# Replacements in an antibody Fv against a Shewanella YqcC-like protein

The target was a YqcC-like domain-containing protein from Shewanella.

Target sequence: MRTVNAREKLLALETELAKQGLLSTVAPTEQALASTTPFACDVMPFEQWLQFIFLPKMHYLIDNQMPLPTAISIAPMAEHVWAANIEYKRVIQLLTELDALLSHAP

Starting Fv, with the heavy chain (HC) and light chain (LC) each numbered sequentially: VH: QVQLQQSGPRLVRPSQTLSLTCAISGDSVSNTDFDWNWIRQSPSRGLEWLGYTYYSGSWNNDYAVSVKSRITVNPDTSRNQFTLQLNSVTPEDTALYYCARKFDYVPYFYWGQGTLVTVSS VL: QSALTQPASVSGSPGQSITISCTGTSSDIDLIERVSWYQQHPDKAPKVLLYYYRIRPSGVSSRFSGSKSGNTASLTISGLQAEDQADYHCSSRLSLTRFVFGGGTKLTVL

Folding the sequences together gives this model.
């Protein structure tokens, strides 16, 4: 049940990112993809971390029936980086719902 | 910067075990970001994924159904390498064997140089 | 046969655009979403061109692009050059951790 709800939230997030023009067809470098900095904030924009690291990792975990993270906090970063971008309110709302879903067991 | 260097015998007789090694430089076989894979290529079957190993608190494996009863992929952390063992080979196992690295969440491979293995009497 | 089907060969002239298809079996439409494309020159290992049917890794020429329609992913090579003559492979992840490859397509540049 939690993984089904998580998949649905991930898909809604991807749809909204596409609608807002935040998706790219060109990936960051392999060096950037290997960043150990939180949100890879030293090497890529936040939306690229979502698209090329977070979302693929979450889908991979769900597809392989592996444990999902239970202590995540993505929405505060989104609120920080997009403080001036009222148009991204729905993206931030979806991230807030995702944080809550994953941080609160069943 | 990461390099995959393959070694192993080029000729194996039928019914014996094929063993290949892939040495990793520039990264660690126990890096949790990567899966370590074997893929082979032959004229009759093309490219064929065989199996992998990766570390996520413990070592995990999966194998292609076609070889699952005969294959083992093992890490060697002390030598920073991983191996392929394929038992009971036949001439149909003659192929160019590749080791390959993949980010665990990205669906494409970074390939080693390949090793041609001939299975024949 | 593989769950992914490619034409055995395609050809084109320098400067033209060509398209190589990769068609999945009908029961798993998500198979095409996960398609990766590789270029393989003779005696060389495959090199990735695209993944998730349309994403280029950093450093891959914009002459390579991808699309999908229904149960088919397509690789398009624009401005065809002599060095594009190679074998092209599609691959995808099956529903678990396992991977499948298409039969490969030989591109000849005339």
């Amino acid at each position: 049940m939690r993984t089904v709800n998580a998949r649905e939230k991930l898909l809604a997030l991807e749809t909204e990112l596409a609608k807002q023009g935040l998706l790219s067809t060109v990936a960051p470098t392999e060096q950037a993809l290997a960043s150990t900095t939180p949100f890879a904030c030293d090497v890529m924009p936040f939306e690229q971390w979502l698209q090329f690291i977070f979302l693929p990792k979450m889908h991979y975990l769900i597809d392989n029936q592996m444990p999902l993270p239970t202590a995540i906090s993505i929405a505060p970063m989104a609120e920080h980086v997009w403080a001036a971008n009222i148009e991204y309110k729905r993206v931030i709302q979806l991230l807030t719902e995702l944080d809550a879903l994953l941080s609160h067991a069943p | 910067q990461v390099q995959l260097q393959q070694s192993g015998p080029r000729l194996v007789r039928p019914s014996q075990t094929l063993s290949l090694t892939c040495a990793i430089s520039g990264d660690s076989v126990s890096n949790t970001d990567f899966d370590w894979n074997w893929i082979r290529q032959s004229p009759s079957r093309g490219l064929e994924w065989l199996g992998y190993t990766y570390y996520s608190g413990s070592w995990n494996n999966d194998y292609a159904v076609s070889v699952k009863s005969r294959i083992t992929v093992n890490p060697d952390t002390s030598r920073n390498q991983f191996t392929l063992q394929l038992n009971s080979v036949t001439p149909e196992d003659t192929a160019l064997y590749y080791c390959a690295r993949k980010f665990d969440y990205v669906p494409y491979f970074y390939w080693g140089q390949g090793t041609l293995v001939t299975v024949s009497s | 046969q593989s769950a992914l089907t490619q034409p055995a060969s395609v050809s084109g002239s320098p400067g033209q655009s060509i398209t190589i298809s990769c068609t999945g079996t009908s029961s798993d439409i998500d198979l095409i979403e996960r398609v990766s494309w590789y270029q393989q020159h003779p005696d060389k290992a495959p090199k990735v061109l695209l993944y998730y049917y349309r994403i280029r890794p950093s450093g891959v020429s914009s002459r390579f692009s991808g699309s999908k329609s229904g149960n088919t992913a397509s690789l398009t090579i624009s401005g065809l050059q002599a060095e594009d003559q190679a074998d092209y492979h599609c691959s995808s992840r099956l529903s678990l951790t396992r991977f499948v490859f298409g039969g490969g397509t030989k591109l000849t540049v005339l």

All structures and outcomes described here were computed, and none was measured.

## Trial 1: LC T97N

The replacement LC T97N, in CDR-L3, gave a predicted gain in affinity over the starting design. Threonine had only grazed target N64, whereas asparagine rested against target Y60, one helical turn away. The flat amide of asparagine reaches farther than the branched side chain of threonine, which may have let it lie more comfortably against the aromatic ring. This variant became the best design so far.

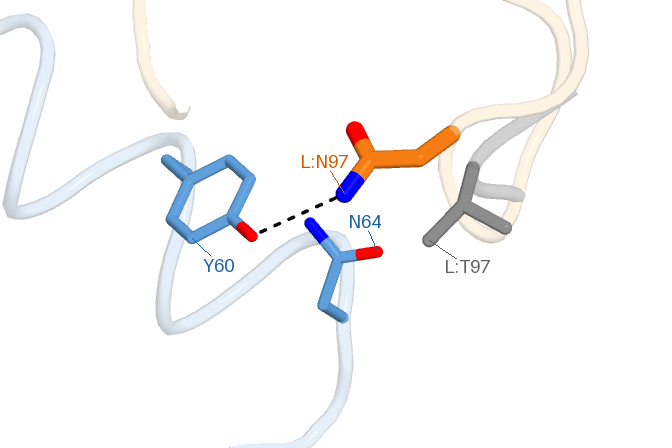
LC T97N is shown with the old side chain in gray, the new one in orange, and target Y60 and N64 in blue. Throughout, dashed lines are the polar contacts of just the one model drawn; a bond that most other predictions lack is treated as absent in the text.

## Trial 2: LC N97G

LC N97G was expected to reduce affinity relative to the best design so far. With no side chain, position 97 lost its packing against target Y60 and kept only a faint contact with target N64. The backbone of neighboring LC L96 gained a hydrogen bond to target N64, but this evidently did not compensate. The missing packing was a likely cause, perhaps along with the extra flexibility that glycine gives a loop. LC N97 was retained.

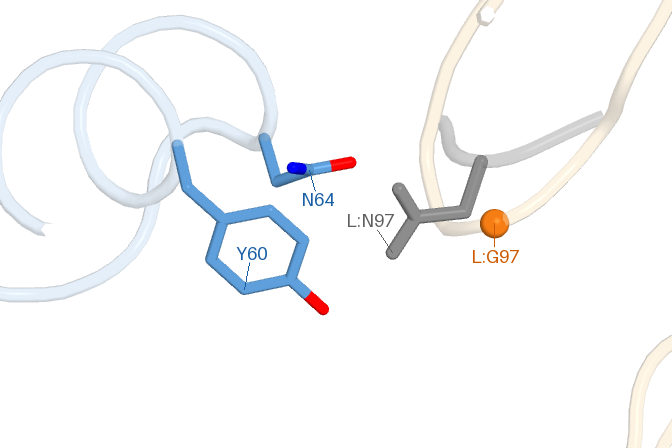
LC N97G is shown beside target Y60 and N64.

## Trial 3: HC T32S + HC Y108V + LC I55F

The combination HC T32S + HC Y108V + LC I55F was computed to be strongly unfavorable. Beforehand, HC T32 in CDR-H1 had made no stable contact with the target, HC Y108 in CDR-H3 had brushed target E30, and LC I55 in CDR-L2 had nestled against target T25, A27 and F52.

The variant could not be placed reliably on the target, so its new contacts were unknown. A rigid phenyl ring may have crowded the site that isoleucine filled, but the loss could not be assigned to any one replacement. None was carried forward.

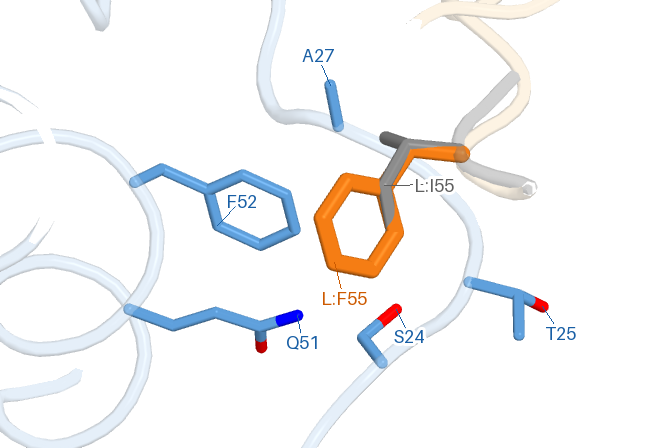
LC I55F is shown with the variant laid onto the earlier design's pose, near target S24, T25, A27, Q51 and F52.

## Trial 4: HC F103R

A large predicted gain followed HC F103R in CDR-H3. Phenylalanine had lain against target E30, L33 and A34, presenting a nonpolar ring to a partly acidic patch. Arginine formed a salt bridge with target E30 and still packed against L33. It probably suited both features of this helix, with its charged tip pairing with the carboxylate and its aliphatic stem able to cover the leucine. HC R103 joined the best design so far.

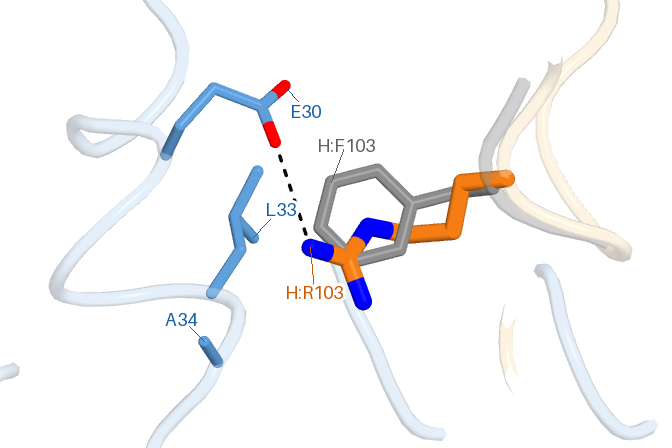
HC F103R is shown with target E30, L33 and A34.

## Trial 5: LC N97D

LC N97D was expected to reduce affinity sharply. In the best design so far, the backbone of LC N97 had made a hydrogen bond to target N64, and with aspartate only a slight contact remained. The two side chains are almost the same in shape, which pointed to chemistry as the cause. A carboxylate is costly to withdraw from water, and it may also have been repelled by target D63, next to N64. Asparagine stayed.

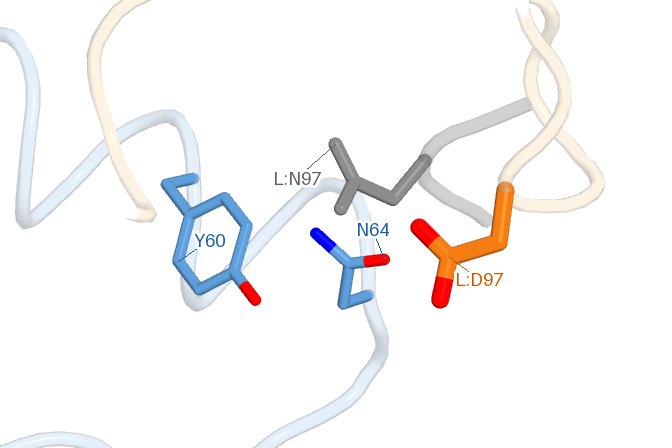
LC N97D is shown next to target Y60 and N64.

## Trial 6: HC R103S + HC Y105N + LC Y52A

Together, HC R103S + HC Y105N + LC Y52A produced a large predicted loss. HC R103 had supplied the salt bridge to target E30 and packing against L33. HC Y105, also in CDR-H3, had stretched along target I53, P56, K57 and Y60, while LC Y52 in CDR-L2 had leaned on target P56.

No dependable binding pose emerged for the variant. Each replacement shortened a large contacting side chain, so the loss of both surface coverage and a charge pair was a plausible explanation, although the individual costs were not separated. The best design so far was unchanged.

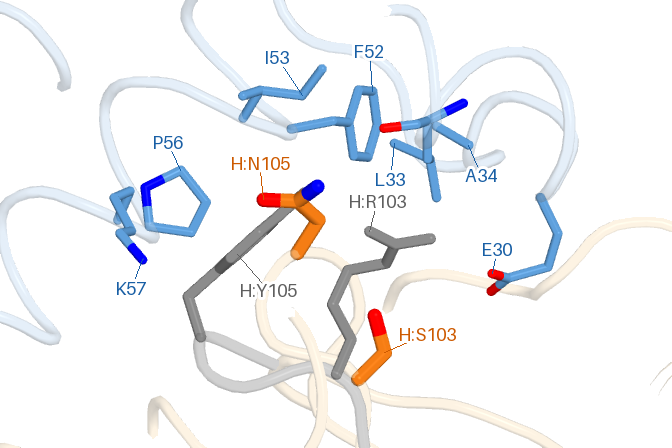
HC Y105N and HC R103S are shown with the variant laid onto the earlier design's pose, among target E30, L33, A34, F52, I53, P56 and K57.

## Trial 7: HC Y105P + HC Y108N + LC S58D

Affinity was expected to fall steeply with HC Y105P + HC Y108N + LC S58D. HC Y105 had covered target I53, P56, K57 and Y60, HC Y108 had lightly met target E30, and LC S58 in CDR-L2 had sat against target T29.

The modelled placement was too uncertain to reveal new contacts. Proline removed an aromatic ring and may have distorted CDR-H3, while aspartate brought negative charge toward the stretch carrying target E30. The trial shared the removal of HC Y105 with trial 6, which suggested that this tyrosine mattered but did not isolate it. The set was dropped.

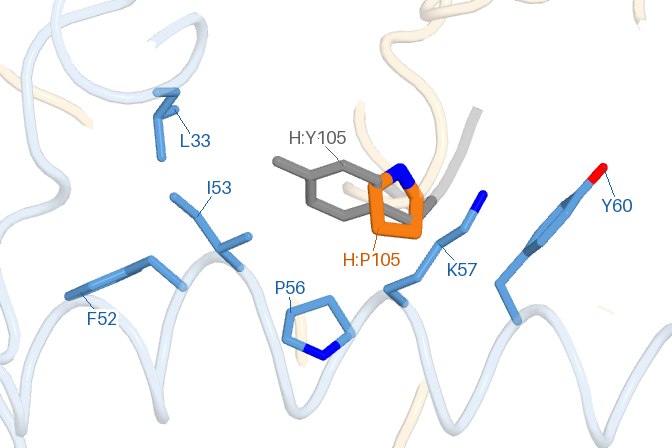
HC Y105P is shown with target L33, F52, I53, P56, K57 and Y60.

## Trial 8: HC R103I

HC R103I was computed to be unfavorable. Isoleucine could not form the salt bridge with target E30, and it only skimmed target L33, where arginine had packed. New hydrogen bonds, from HC Y105 to the backbone of target L33 and from the backbone of LC L96 to target N64, did not make up the difference. Both phenylalanine and isoleucine had now fared worse than arginine, suggesting that this position benefited from reach and positive charge more than from hydrophobic bulk. HC R103 was kept.

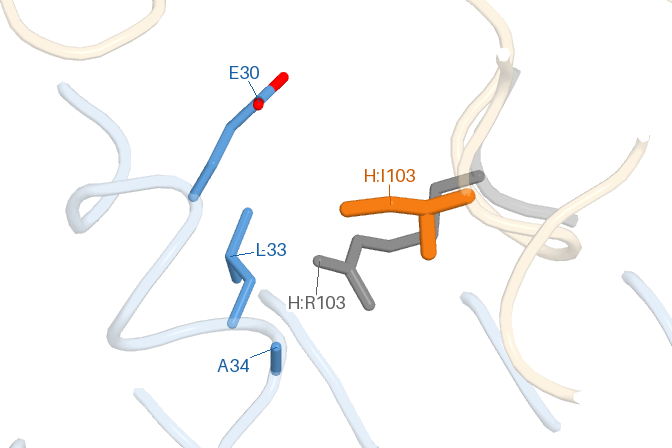
HC R103I is shown beside target E30, L33 and A34.

## Trial 9: HC Y54F

Predicted affinity was essentially unchanged by HC Y54F in CDR-H2. Tyrosine had rested on target M66, whereas phenylalanine made only a glancing contact with target Y60. Neither the hydroxyl nor the methionine contact therefore appeared to contribute much. The best design so far retained HC Y54.

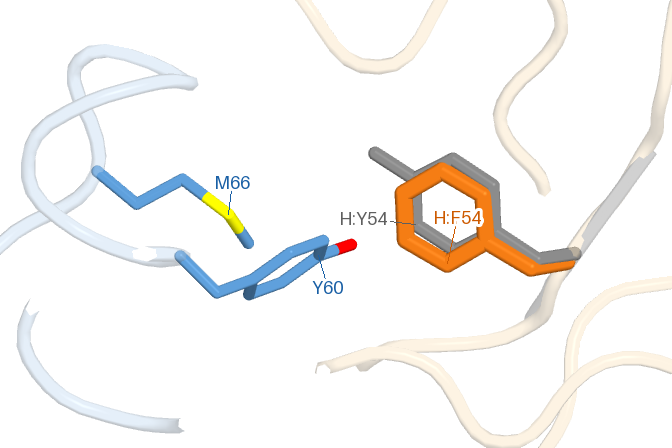
HC Y54F is shown with target Y60 and M66.

## Trial 10: LC R93K

LC R93K, in CDR-L3, was computed to be neutral. Lysine preserved the salt bridge that arginine had made with target D63, so a positive charge on a long side chain seemed sufficient. Elsewhere, LC N97 exchanged its backbone hydrogen bond to target N64 for another hydrogen bond to the same residue, and LC Y52 lost its packing against target P56. With no clear advantage to lysine, LC R93 remained.

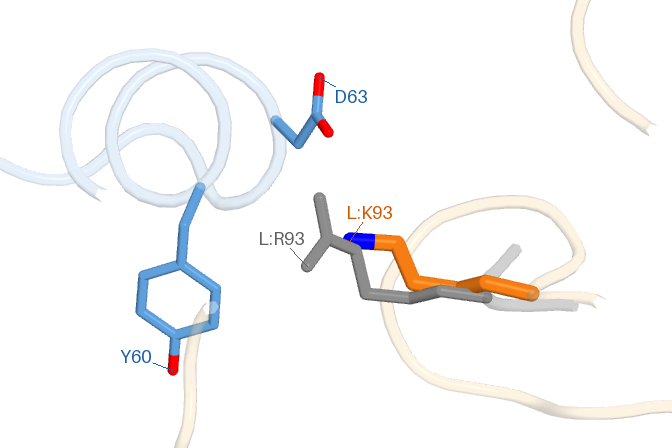
LC R93K is shown near target Y60 and D63.

## Trial 11: HC V106L + LC D30R + LC S95P

The set HC V106L + LC D30R + LC S95P was expected to enhance affinity. None of the original residues had contacted the target consistently. Afterward, HC L106 in CDR-H3 just reached target L33 and P56, LC P95 in CDR-L3 brushed target D63 and N64, and LC R30 in CDR-L1 lay near the like charge of target R7. The backbone of LC L96 gained a hydrogen bond to target N64, while HC D104 lost a salt bridge with target K57 and its packing against Y60.

These mixed contacts did not readily explain the gain. Leucine may have added nonpolar coverage, or proline may have steadied its loop, but neither was tested alone. All three replacements entered the best design so far.

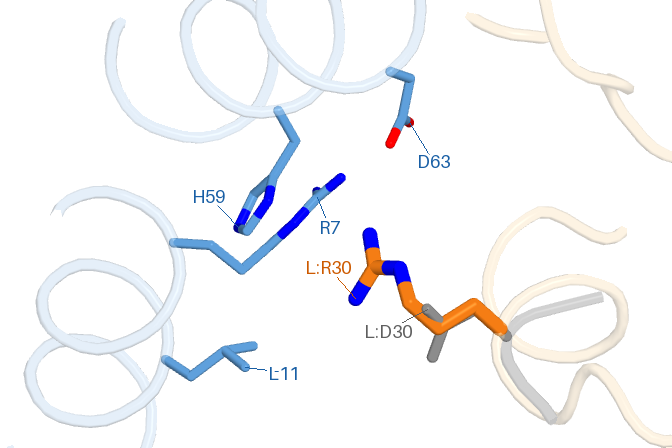
LC D30R is shown with target R7, L11, H59 and D63.

## Trial 12: LC R54Q

No appreciable change in affinity was predicted for LC R54Q in CDR-L2. Arginine had loosely bordered target L23, S24, T25 and Q51, and the shorter glutamine retained only a light touch on T25. The arginine had formed no salt bridge with the target, which probably explained why its charge was dispensable. The replacement was not carried forward.

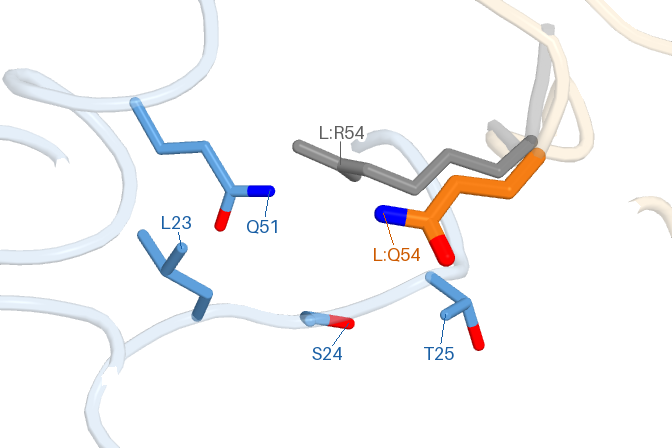
LC R54Q is shown alongside target L23, S24, T25 and Q51.

## Trial 13: HC Y108H

HC Y108H left the computed affinity about level. In the best design so far, the tyrosine had formed a hydrogen bond to target E30, whereas histidine made no lasting contact. LC N97 also lost its packing against target Y60. These losses did not account for the neutral result, though the hydrogen bond had come and gone in earlier designs and may have added little. HC Y108 stayed.

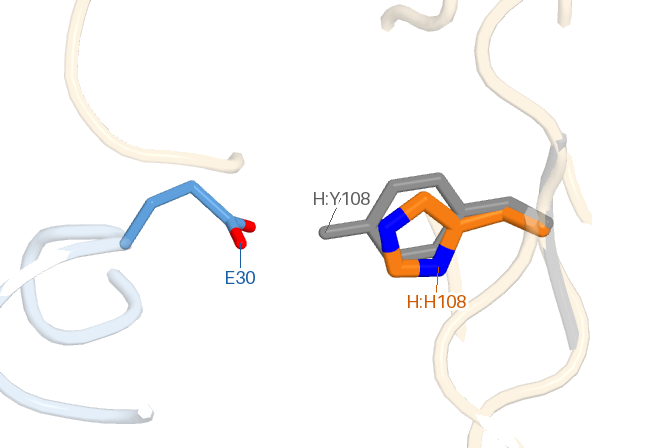
HC Y108H is shown with target E30.

## Trial 14: HC L106F + HC Y108N + LC P95L

A large predicted loss came with HC L106F + HC Y108N + LC P95L. Light contacts became firmer as HC F106 settled against target L33 and LC L95 against target D63, and LC R34 gained a salt bridge with target D63. HC N108 lost the hydrogen bond to target E30, but histidine had lost it too without an evident penalty.

The contacts thus offered no clear explanation. Crowding by phenylalanine, a looser CDR-L3 without proline, or poorer support for CDR-H3 without a ring at HC 108 were all possible. The best design so far stood.

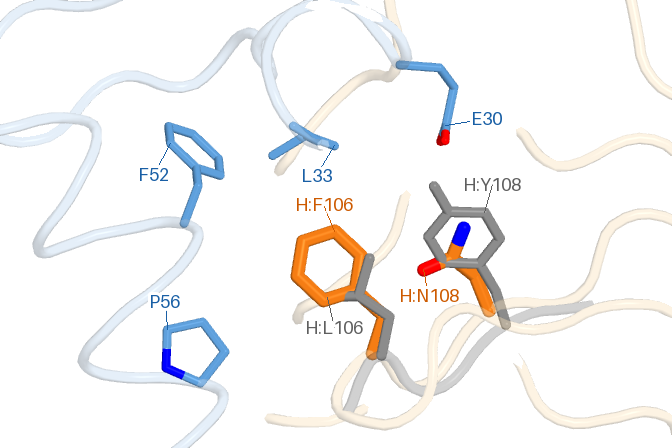
HC L106F and HC Y108N are shown among target E30, L33, F52 and P56.

## Trial 15: HC D104Y

HC D104Y, in CDR-H3, was computed to be favorable. The aspartate, whose salt bridge with target K57 had disappeared in trial 11, had been left with only a marginal contact to target Y60. Tyrosine packed against that residue, and its broad ring was probably a better partner for an aromatic surface than a small carboxylate. Nearby, HC L106 settled onto target P56, while HC Y105 gave up its packing against target I53. The replacement was kept.

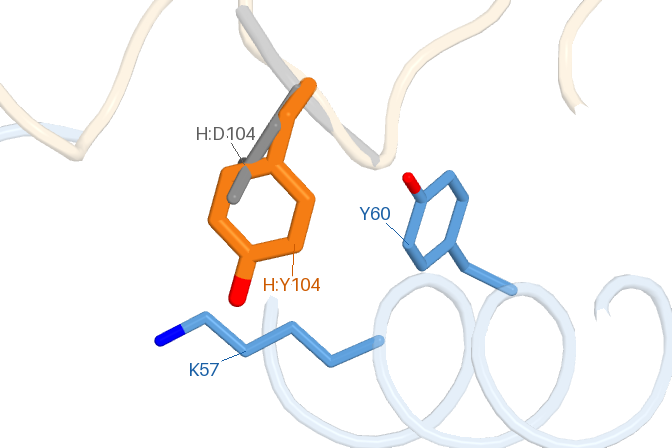
HC D104Y is shown beside target K57 and Y60.

## The final design

The variant from trial 15 was the best overall, carrying HC F103R + HC D104Y + HC V106L + LC D30R + LC S95P + LC T97N. It showed a large predicted gain over the start, and its interface was modelled with confidence.

Final sequence: VH: QVQLQQSGPRLVRPSQTLSLTCAISGDSVSNTDFDWNWIRQSPSRGLEWLGYTYYSGSWNNDYAVSVKSRITVNPDTSRNQFTLQLNSVTPEDTALYYCARKRYYLPYFYWGQGTLVTVSS VL: QSALTQPASVSGSPGQSITISCTGTSSDIRLIERVSWYQQHPDKAPKVLLYYYRIRPSGVSSRFSGSKSGNTASLTISGLQAEDQADYHCSSRLPLNRFVFGGGTKLTVL

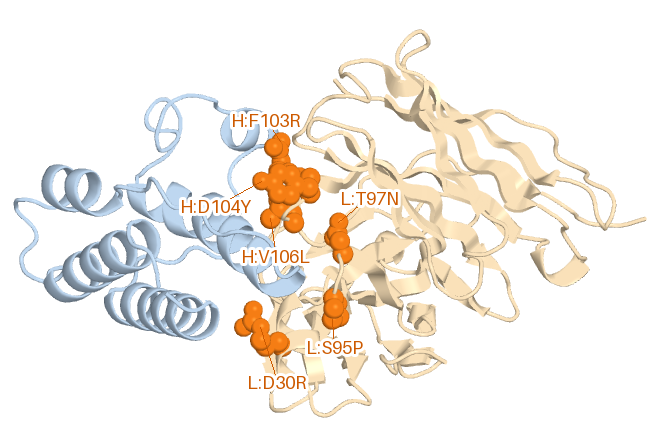
The whole final complex is shown with the target in pale blue, the binder in pale orange, and the side chains that differ from the start as orange spheres.

## What the predictions favored for this target

The predictions favored long, positive side chains opposite the target's acidic residues E30 and D63. Arginine was the best residue tried at HC 103, where it paired with target E30 and covered L33. Either arginine or lysine served at LC 93, opposite target D63.

The target helix bearing P56, K57 and Y60 was best matched by aromatic and nonpolar side chains, namely HC Y104, HC Y105, HC L106 and LC Y52, although only HC Y104 was tested on its own. At LC 97, by target Y60 and N64, the neutral amide of asparagine was preferred to threonine, glycine and especially aspartate.

The target loop from T25 to T29 was held by backbone hydrogen bonds from LC R56 and by packing from LC Y51, I55 and S58. These contacts were present in both the starting and final designs, which argued for preserving them. By contrast, HC Y54, HC Y108 and LC R54 each tolerated the single replacement tried.

The clearest things to avoid were a negative charge or a missing side chain at LC 97 and a purely hydrophobic residue at HC 103. The predictions also strongly disfavored the combinations that removed HC Y105, enlarged LC I55, or altered HC L106, HC Y108 and LC P95 together, though the responsible replacements remained unresolved.